# Changing a minibinder against a Verrucomicrobiae pilus assembly protein

The target is a pilus assembly protein from Verrucomicrobiae.

Target sequence: MKHAVLLDTGPLVALLDRRDQWHAWAKDAAKQVRLPWLTTEAILTEACFLLASHSDALKQIEAYASRGAFQLLPLTADALRTALSIMRKYADVPMSFADASLVLNSELQPQASIFTLDSDFSIYRRQDGTPLQLLAPFAA

Starting binder: SRREHVLLQYRKFQQFVRAGDGEELREIFREFKALARESPSPALQALAERAEEVDETNIAAMARMVRKIIRIFFREQ

Modelled complex:
């Protein structure tokens, strides 16, 4: 059964960069993931920066978008306030705005796992104190 | 100043990400690890320990860690 996911930067970069040590893992994991991938503008901004030296990266992202692969979740005023509150809670990690954008949306999309390579997501908690659901190589 | 040096090194790091220059990226990444390790800040020392887990062939992981180190460094200025 395919999983709904909130897509983090790491797996997206890994999918688009054959040299990434997680390329094979990300490709295999993506076969088990439901489309569309839920994500945010903040994640895509970070991914585009990290892929700046990859000449085909923007074409590949465009190809995924043309297939309906991405659903961008909105940054409402309420979402912004929630993200900043979460970032203050995790100031010592520290939590980035991009990470906070996924964590806040995990509350609105409780069935979605966070698709990530960043073990910091093991630190973050839902508002009720429970661990986030993760699709990650370090999560069994 | 120390702040100016750190900002200069971060700008170089960003340029090397764009150029895809792995050896220069790793050199600057190691400088940021040393900056964190040599700091009296417990938060920076904790980041330095976590930075040792970062695979230095992974540009994304290095960039995320550098951003974390810089953010804590400037928070504590």
């Amino acid at each position: 059964m395919k999983h709904a996911v909130l897509l983090d930067t790491g797996p997206l970069v890994a999918l688009l960069d054959r040299r990434d040590q997680w390329h094979a893992w990300a490709k295999d994991a993506a076969k088990q993931v439901r489309l569309p991938w839920l994500t945010t503008e903040a994640i895509l901004t970070e991914a585009c920066f990290l892929l700046a030296s990859h000449s085909d990266a923007l074409k590949q992202i465009e190809a995924y978008a043309s297939r309906g692969a991405f659903q961008l979740l909105p940054l409402t005023a309420d979402a912004l306030r929630t993200a900043l509150s979460i970032m203050r809670k995790y100031a010592d990690v520290p939590m980035s705005f991009a990470d906070a954008s996924l964590v806040l949306n995990s509350e609105l999309q409780p069935q979605a796992s966070i698709f990530t390579l960043d073990s910091d997501f093991s630190i973050y908690r839902r508002q009720d104190g429970t661990p986030l659901q993760l699709l990650a190589p370090f999560a069994a | 100043s120390r702040r100016e040096h750190v900002l200069l090194q971060y700008r170089k790091f960003q340029q090397f990400v764009r150029a895809g220059d792995g050896e220069e990226l790793r050199e600057i990444f190691r400088e940021f690890k040393a900056l964190a390790r040599e700091s009296p800040s417990p938060a920076l020392q904790a980041l330095a320990e976590r930075a040792e887990e970062v695979d230095e062939t992974n540009i994304a992981a290095m960039a995320r860690m550098v951003r974390k180190i810089i953010r804590i460094f400037f928070r504590e200025q």

All structures and outcomes here are computed predictions, with no experimental confirmation.

## R18L/N58S/I72T

Let's talk about R18L/N58S/I72T, which is predicted to hurt binding. In the starting binder, Arg18 rests against the target's Ala52, Ile72 against its Pro94, and Asn58 only grazes the surface. The candidate has no reliable pose. Polar threonine may suit the proline ring less well than isoleucine, but no change is isolated.

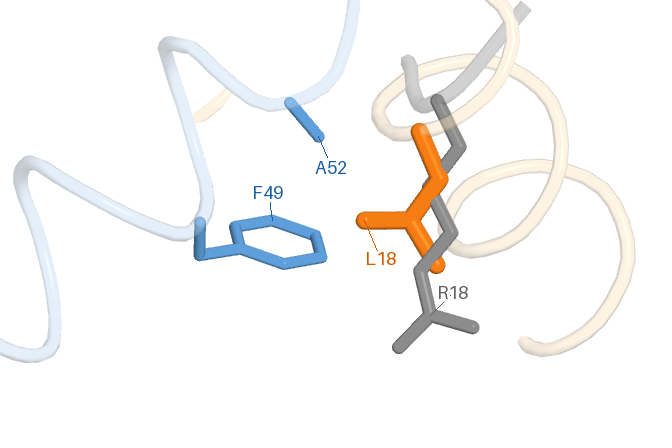
R18L overlaid on the earlier pose, with the old side chain gray, the new one orange, and target Phe49 and Ala52 blue. Throughout, dashed lines are the polar contacts of just the one model drawn; the discussion ignores those that don't recur across predictions.

## R50K/D55S/N58S

If R50K/D55S/N58S is applied, predicted binding goes up. Lys50 keeps arginine's salt bridge to target Asp120 but lets go of target Val93. In the binder's loop, Ser55 preserves a hydrogen bond to target Gln21, and Ser58 adds one to target Asp20. Binder Ala60 also settles against target Val13. Small, uncharged serines may fit this acidic neighborhood well. All three changes enter the baseline.

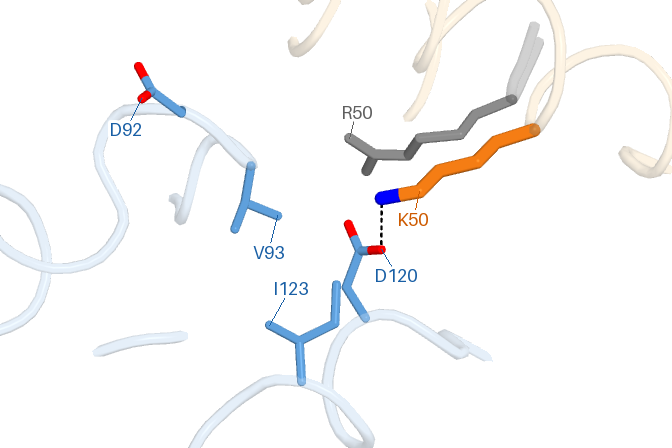
R50K with target Asp92, Val93, Asp120 and Ile123.

## A19G/R71Y

In simulations, A19G/R71Y is predicted to bind far less favorably than the baseline. Binder Ala19 hardly reaches the target, while Arg71 lies against target Pro94 and hydrogen-bonds to the backbone of target Met95. The candidate cannot be placed with confidence. Tyrosine may miss that bond, or glycine may destabilize the binder's first helix.

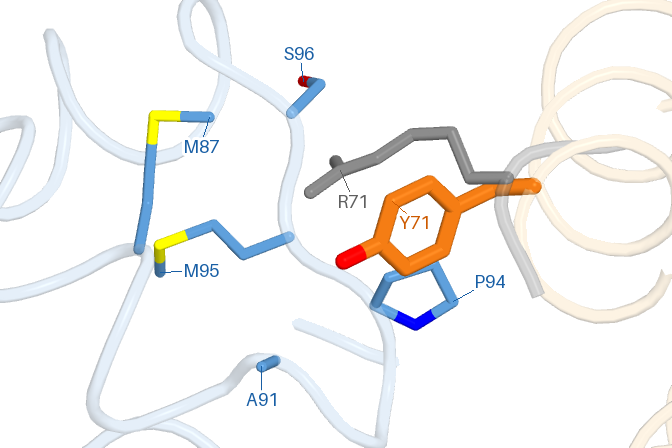
R71Y with target Ala91, Pro94 and Met95.

## Q14R/A63R

Engineered into the baseline, Q14R/A63R sharply loosens predicted binding. Arg63 gains a salt bridge to target Glu46 and contact with target Leu50, but Arg14 mostly loses glutamine's contact with target Phe49. Binder Ser58, Ala60 and Arg64 also lose their links to target Asp20, Val13 and Thr9, respectively. The added bulk may be shifting the binder out of place.

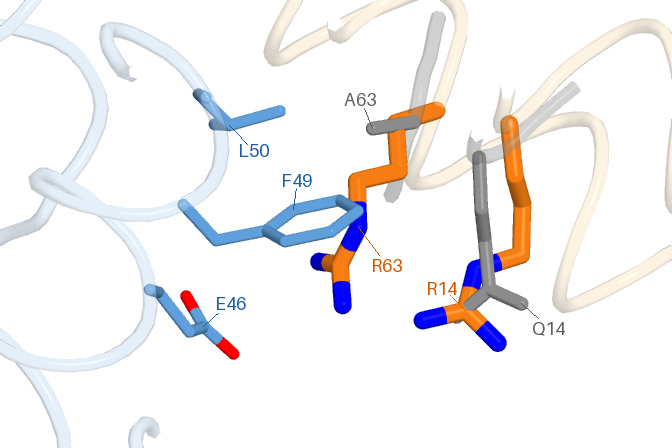
A63R and Q14R with target Glu46, Phe49 and Leu50.

## A43L/R67E

Next is A43L/R67E, which is predicted to help binding. Leu43, in the binder's third helix, reaches target Asp92, where alanine made no lasting contact. Glu67 gives up arginine's salt bridge to target Glu46, so that pairing appears dispensable. The new packing may explain the gain, though the changes arrive together. Both are carried forward.

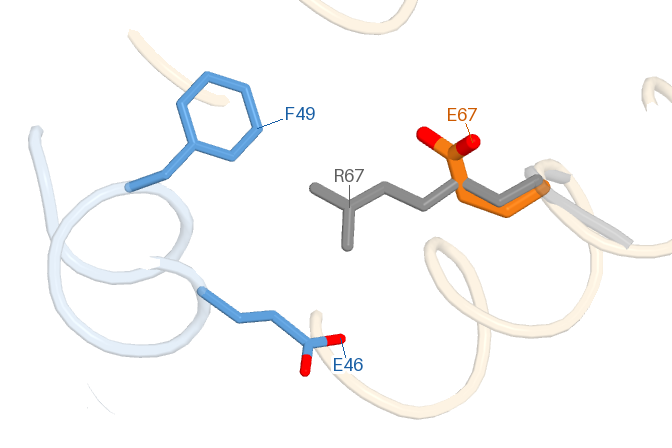
R67E with target Glu46 and Phe49.

## V17N/R64Q/K68R

With V17N/R64Q/K68R, predicted binding falls steeply, and no dependable pose emerges. In the baseline, Val17 touches the target's hydrophobic Phe49 and Leu50. Binder Arg64 forms salt bridges with target Asp8, Glu46, Asp99 and Asp118, and binder Lys68 with target Asp118 and Asp120. Neutral glutamine cannot balance that acidic cluster, and asparagine is a poor match for a greasy patch, but any of the changes could contribute.

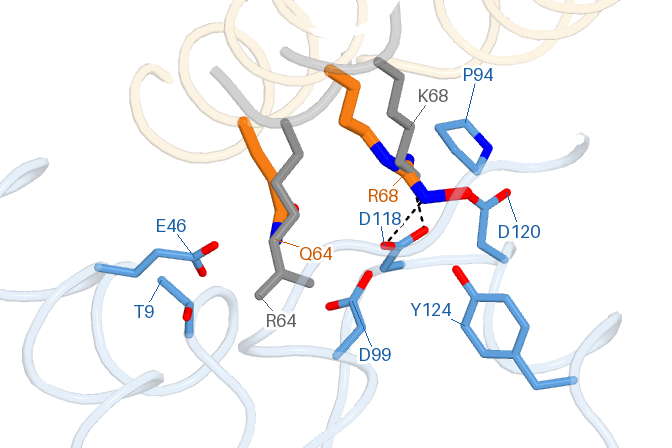
R64Q and K68R with target Glu46, Asp99, Asp118 and Asp120.

## V17T

The V17T variant is predicted to bind less favorably than the baseline. Threonine has nearly valine's shape and still touches target Phe49 and Leu50. The likely cost is the hydroxyl that replaces a methyl group, putting polarity against a nonpolar surface.

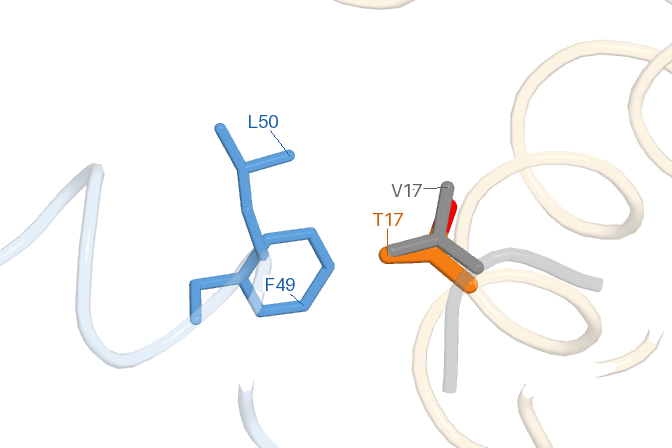
V17T with target Phe49 and Leu50.

## R18K/L43F

Introducing R18K/L43F leaves predicted binding about the same. Binder Arg18 now lies against target Phe49, and lysine does likewise. Phe43 takes over leucine's contact with target Asp92. Both positions seem tolerant, and the baseline stands.

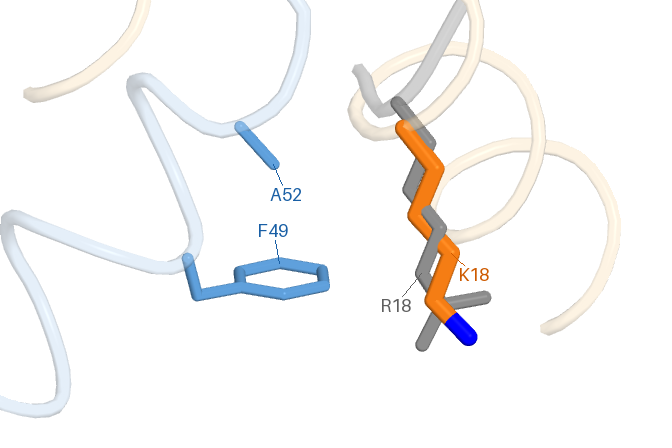
R18K with target Phe49 and Ala52.

## V17I

Let's turn to V17I, which is predicted to help binding. Isoleucine meets the same target residues as valine, Phe49 and Leu50, and its extra carbon probably covers them more fully. Together with the threonine result, this suggests the position rewards hydrophobic surface. Ile17 joins the baseline.

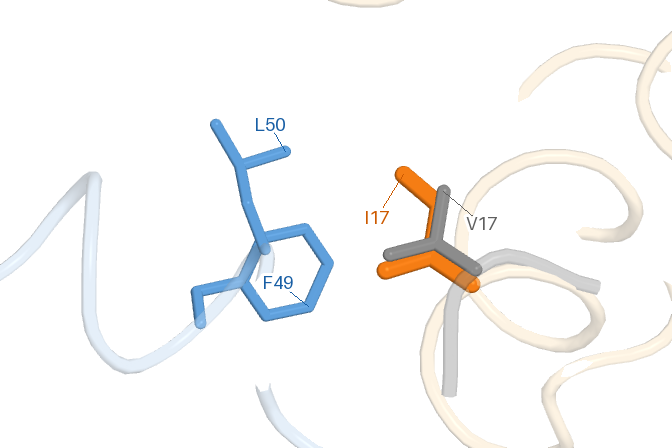
V17I with target Phe49 and Leu50.

## E52D/A60S/E67R

If E52D/A60S/E67R is applied, predicted binding stays about flat. Binder position 52 remains off the interface, and Ser60 touches target Val13 as alanine does. Arg67 restores the salt bridge to target Glu46 with no net benefit. None of these is kept.

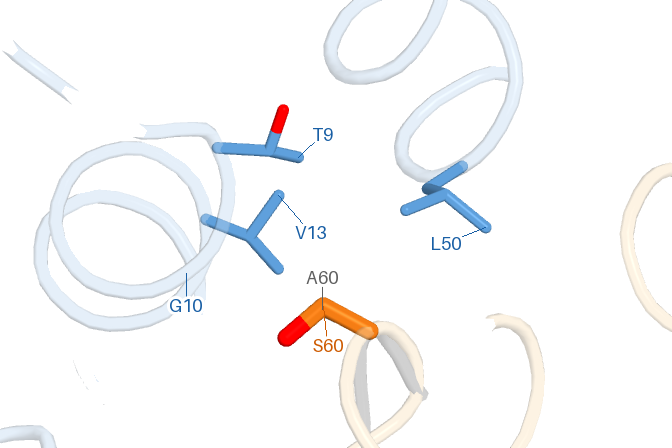
A60S with target Thr9, Gly10, Val13 and Leu50.

## G22E/E67R

In simulations, G22E/E67R is predicted to bind much less favorably than the baseline. Arg67 again pairs with target Glu46. Where glycine made no steady contact, Glu22 forms a salt bridge with target Arg19 and a hydrogen bond with target His54, but sits near the like-charged target Asp17. Binder Gln14 leaves target Phe49, while binder Ile59 gains target Val13. Since Arg67 is tolerated in the previous candidate, repulsion or crowding from Glu22 is the likelier cause.

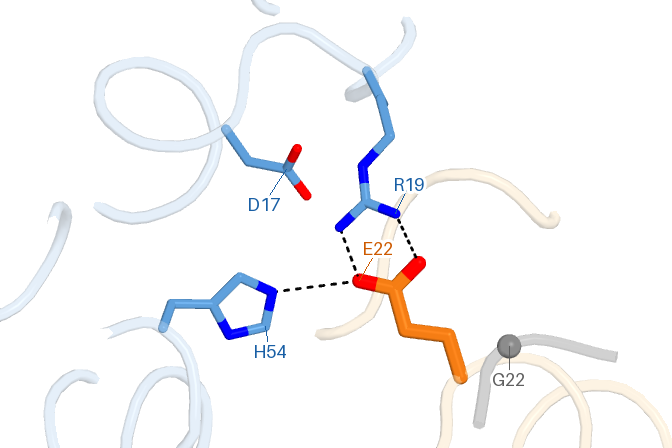
G22E with target Asp17, Arg19 and His54.

## L7R/Q14K/A60S

Built into the baseline, L7R/Q14K/A60S roughly preserves predicted binding. Binder position 7 stays clear of the target, and Ser60 keeps the contact with target Val13. Lys14 lies against target Phe49 as glutamine does, so positive charge seems acceptable here. The baseline is unchanged.

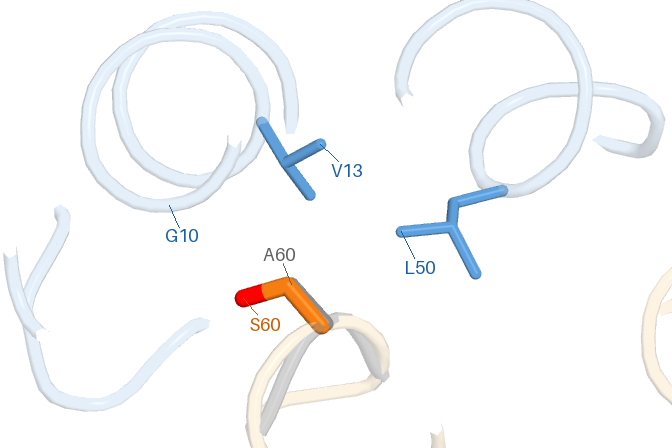
A60S with target Gly10, Val13 and Leu50.

## S58Q/I59F

Consider S58Q/I59F, which is predicted to hurt binding badly. In the baseline, Ser58 hydrogen-bonds to target Asp20 and Ile59 nestles against target Leu50. Both replacements are larger, and the model finds no convincing pose. There may be little spare room where the binder's loop enters its fourth helix.

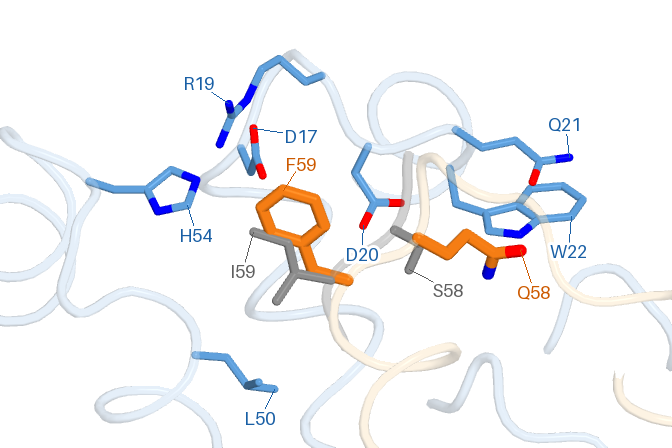
I59F and S58Q with target Asp20, Gln21, Trp22 and Leu50.

## F16A/A60S

Apply F16A/A60S and predicted binding goes up. Neither phenylalanine nor alanine at binder position 16 touches the target steadily, and Ser60 simply maintains the contact with target Val13. The contacts do not explain this gain. Serine's appearance in earlier neutral candidates hints at an indirect effect of Ala16, which is never tried alone. Both changes enter the baseline.

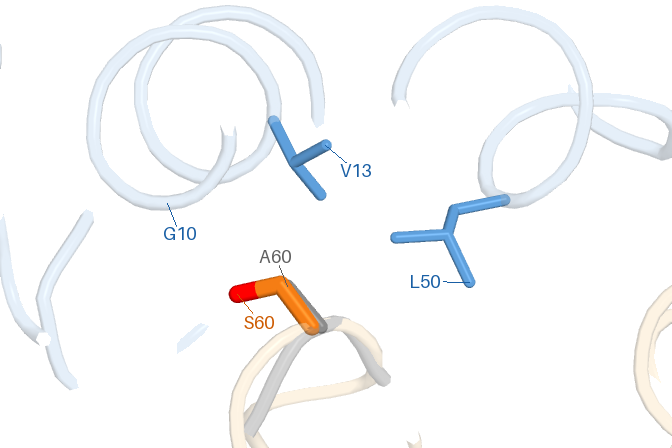
A60S with target Gly10, Val13 and Leu50.

## K68R

The K68R variant is predicted to bind less favorably than the baseline. Arginine keeps lysine's contacts with target Pro94, Asp118 and Asp120, packs against that last residue, and adds a salt bridge to target Asp99. The extra contacts do not account for the loss. Perhaps the broader side chain fits awkwardly in an acidic cluster already occupied by binder Arg64.

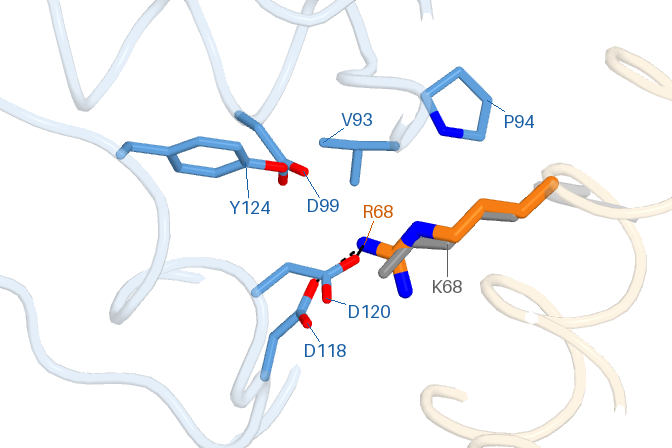
K68R with target Pro94, Asp99, Asp118 and Asp120.

## R18L/A34R

Engineered into the baseline, R18L/A34R leaves predicted binding about level. Leu18 rests on target Phe49 as arginine does, and binder position 34 stays away from the interface. Leucine's tolerance here points toward I72T as the first candidate's problem, although the background differs. Neither change is kept.

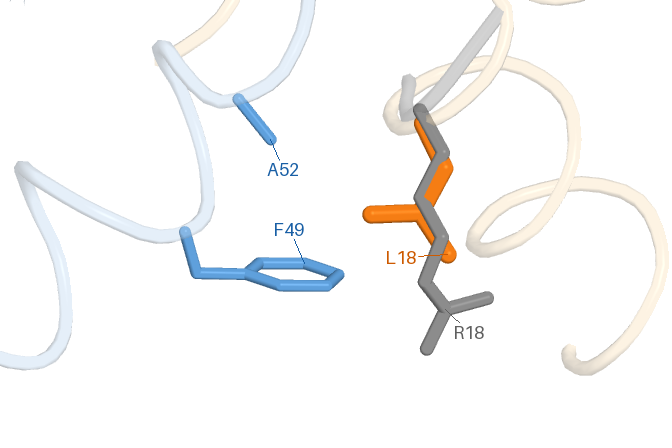
R18L with target Phe49 and Ala52.

## What this target wants

The best design carries F16A/V17I/A43L/R50K/D55S/N58S/A60S/R67E. It has a confidently modelled interface and is predicted to bind far better than the start.

Final binder: SRREHVLLQYRKFQQAIRAGDGEELREIFREFKALARESPSPLLQALAEKAEEVSETSISAMARMVEKIIRIFFREQ

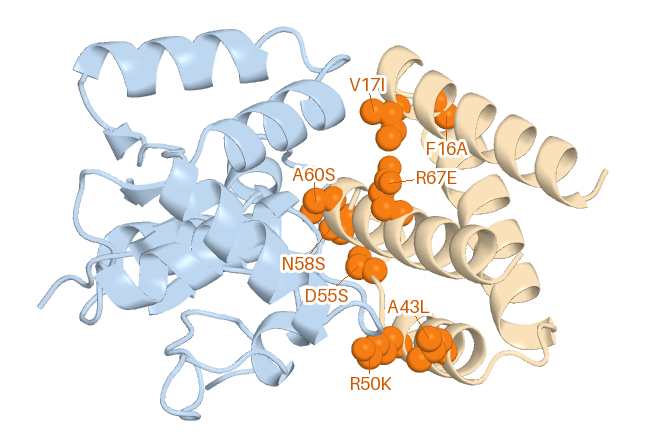
The final complex, with the target pale blue, the binder pale orange, and side chains that differ from the start as orange spheres.

The predictions favor positive charge facing the target's acidic cluster, with binder Arg64 at its center and Lys68 and Lys50 reaching target Asp120. At position 68, lysine beats arginine. Binder Arg71 and Ile72 cover target Pro94, while Arg71 and Arg75 hydrogen-bond to the nearby target backbone. Binder Arg75 and Leu43 both meet target Asp92.

At target Phe49 and Leu50, the predictions favor a hydrophobic residue at binder position 17, with isoleucine ahead of valine and threonine behind. Binder Ile59 also touches this patch, and positions 14 and 18 allow some variety. Small polar residues at binder positions 55, 57 and 58 supply hydrogen bonds to target Asp20 and Gln21, and either alanine or serine at binder position 60 suits target Val13.

The modelled results argue against polarity at binder position 17 and, less certainly because those changes come in groups, against replacing Arg64, Arg71 or Ile72, adding bulk at 58, 59 or 63, or placing an acid at 22. An extra salt bridge is not enough to tighten predicted binding.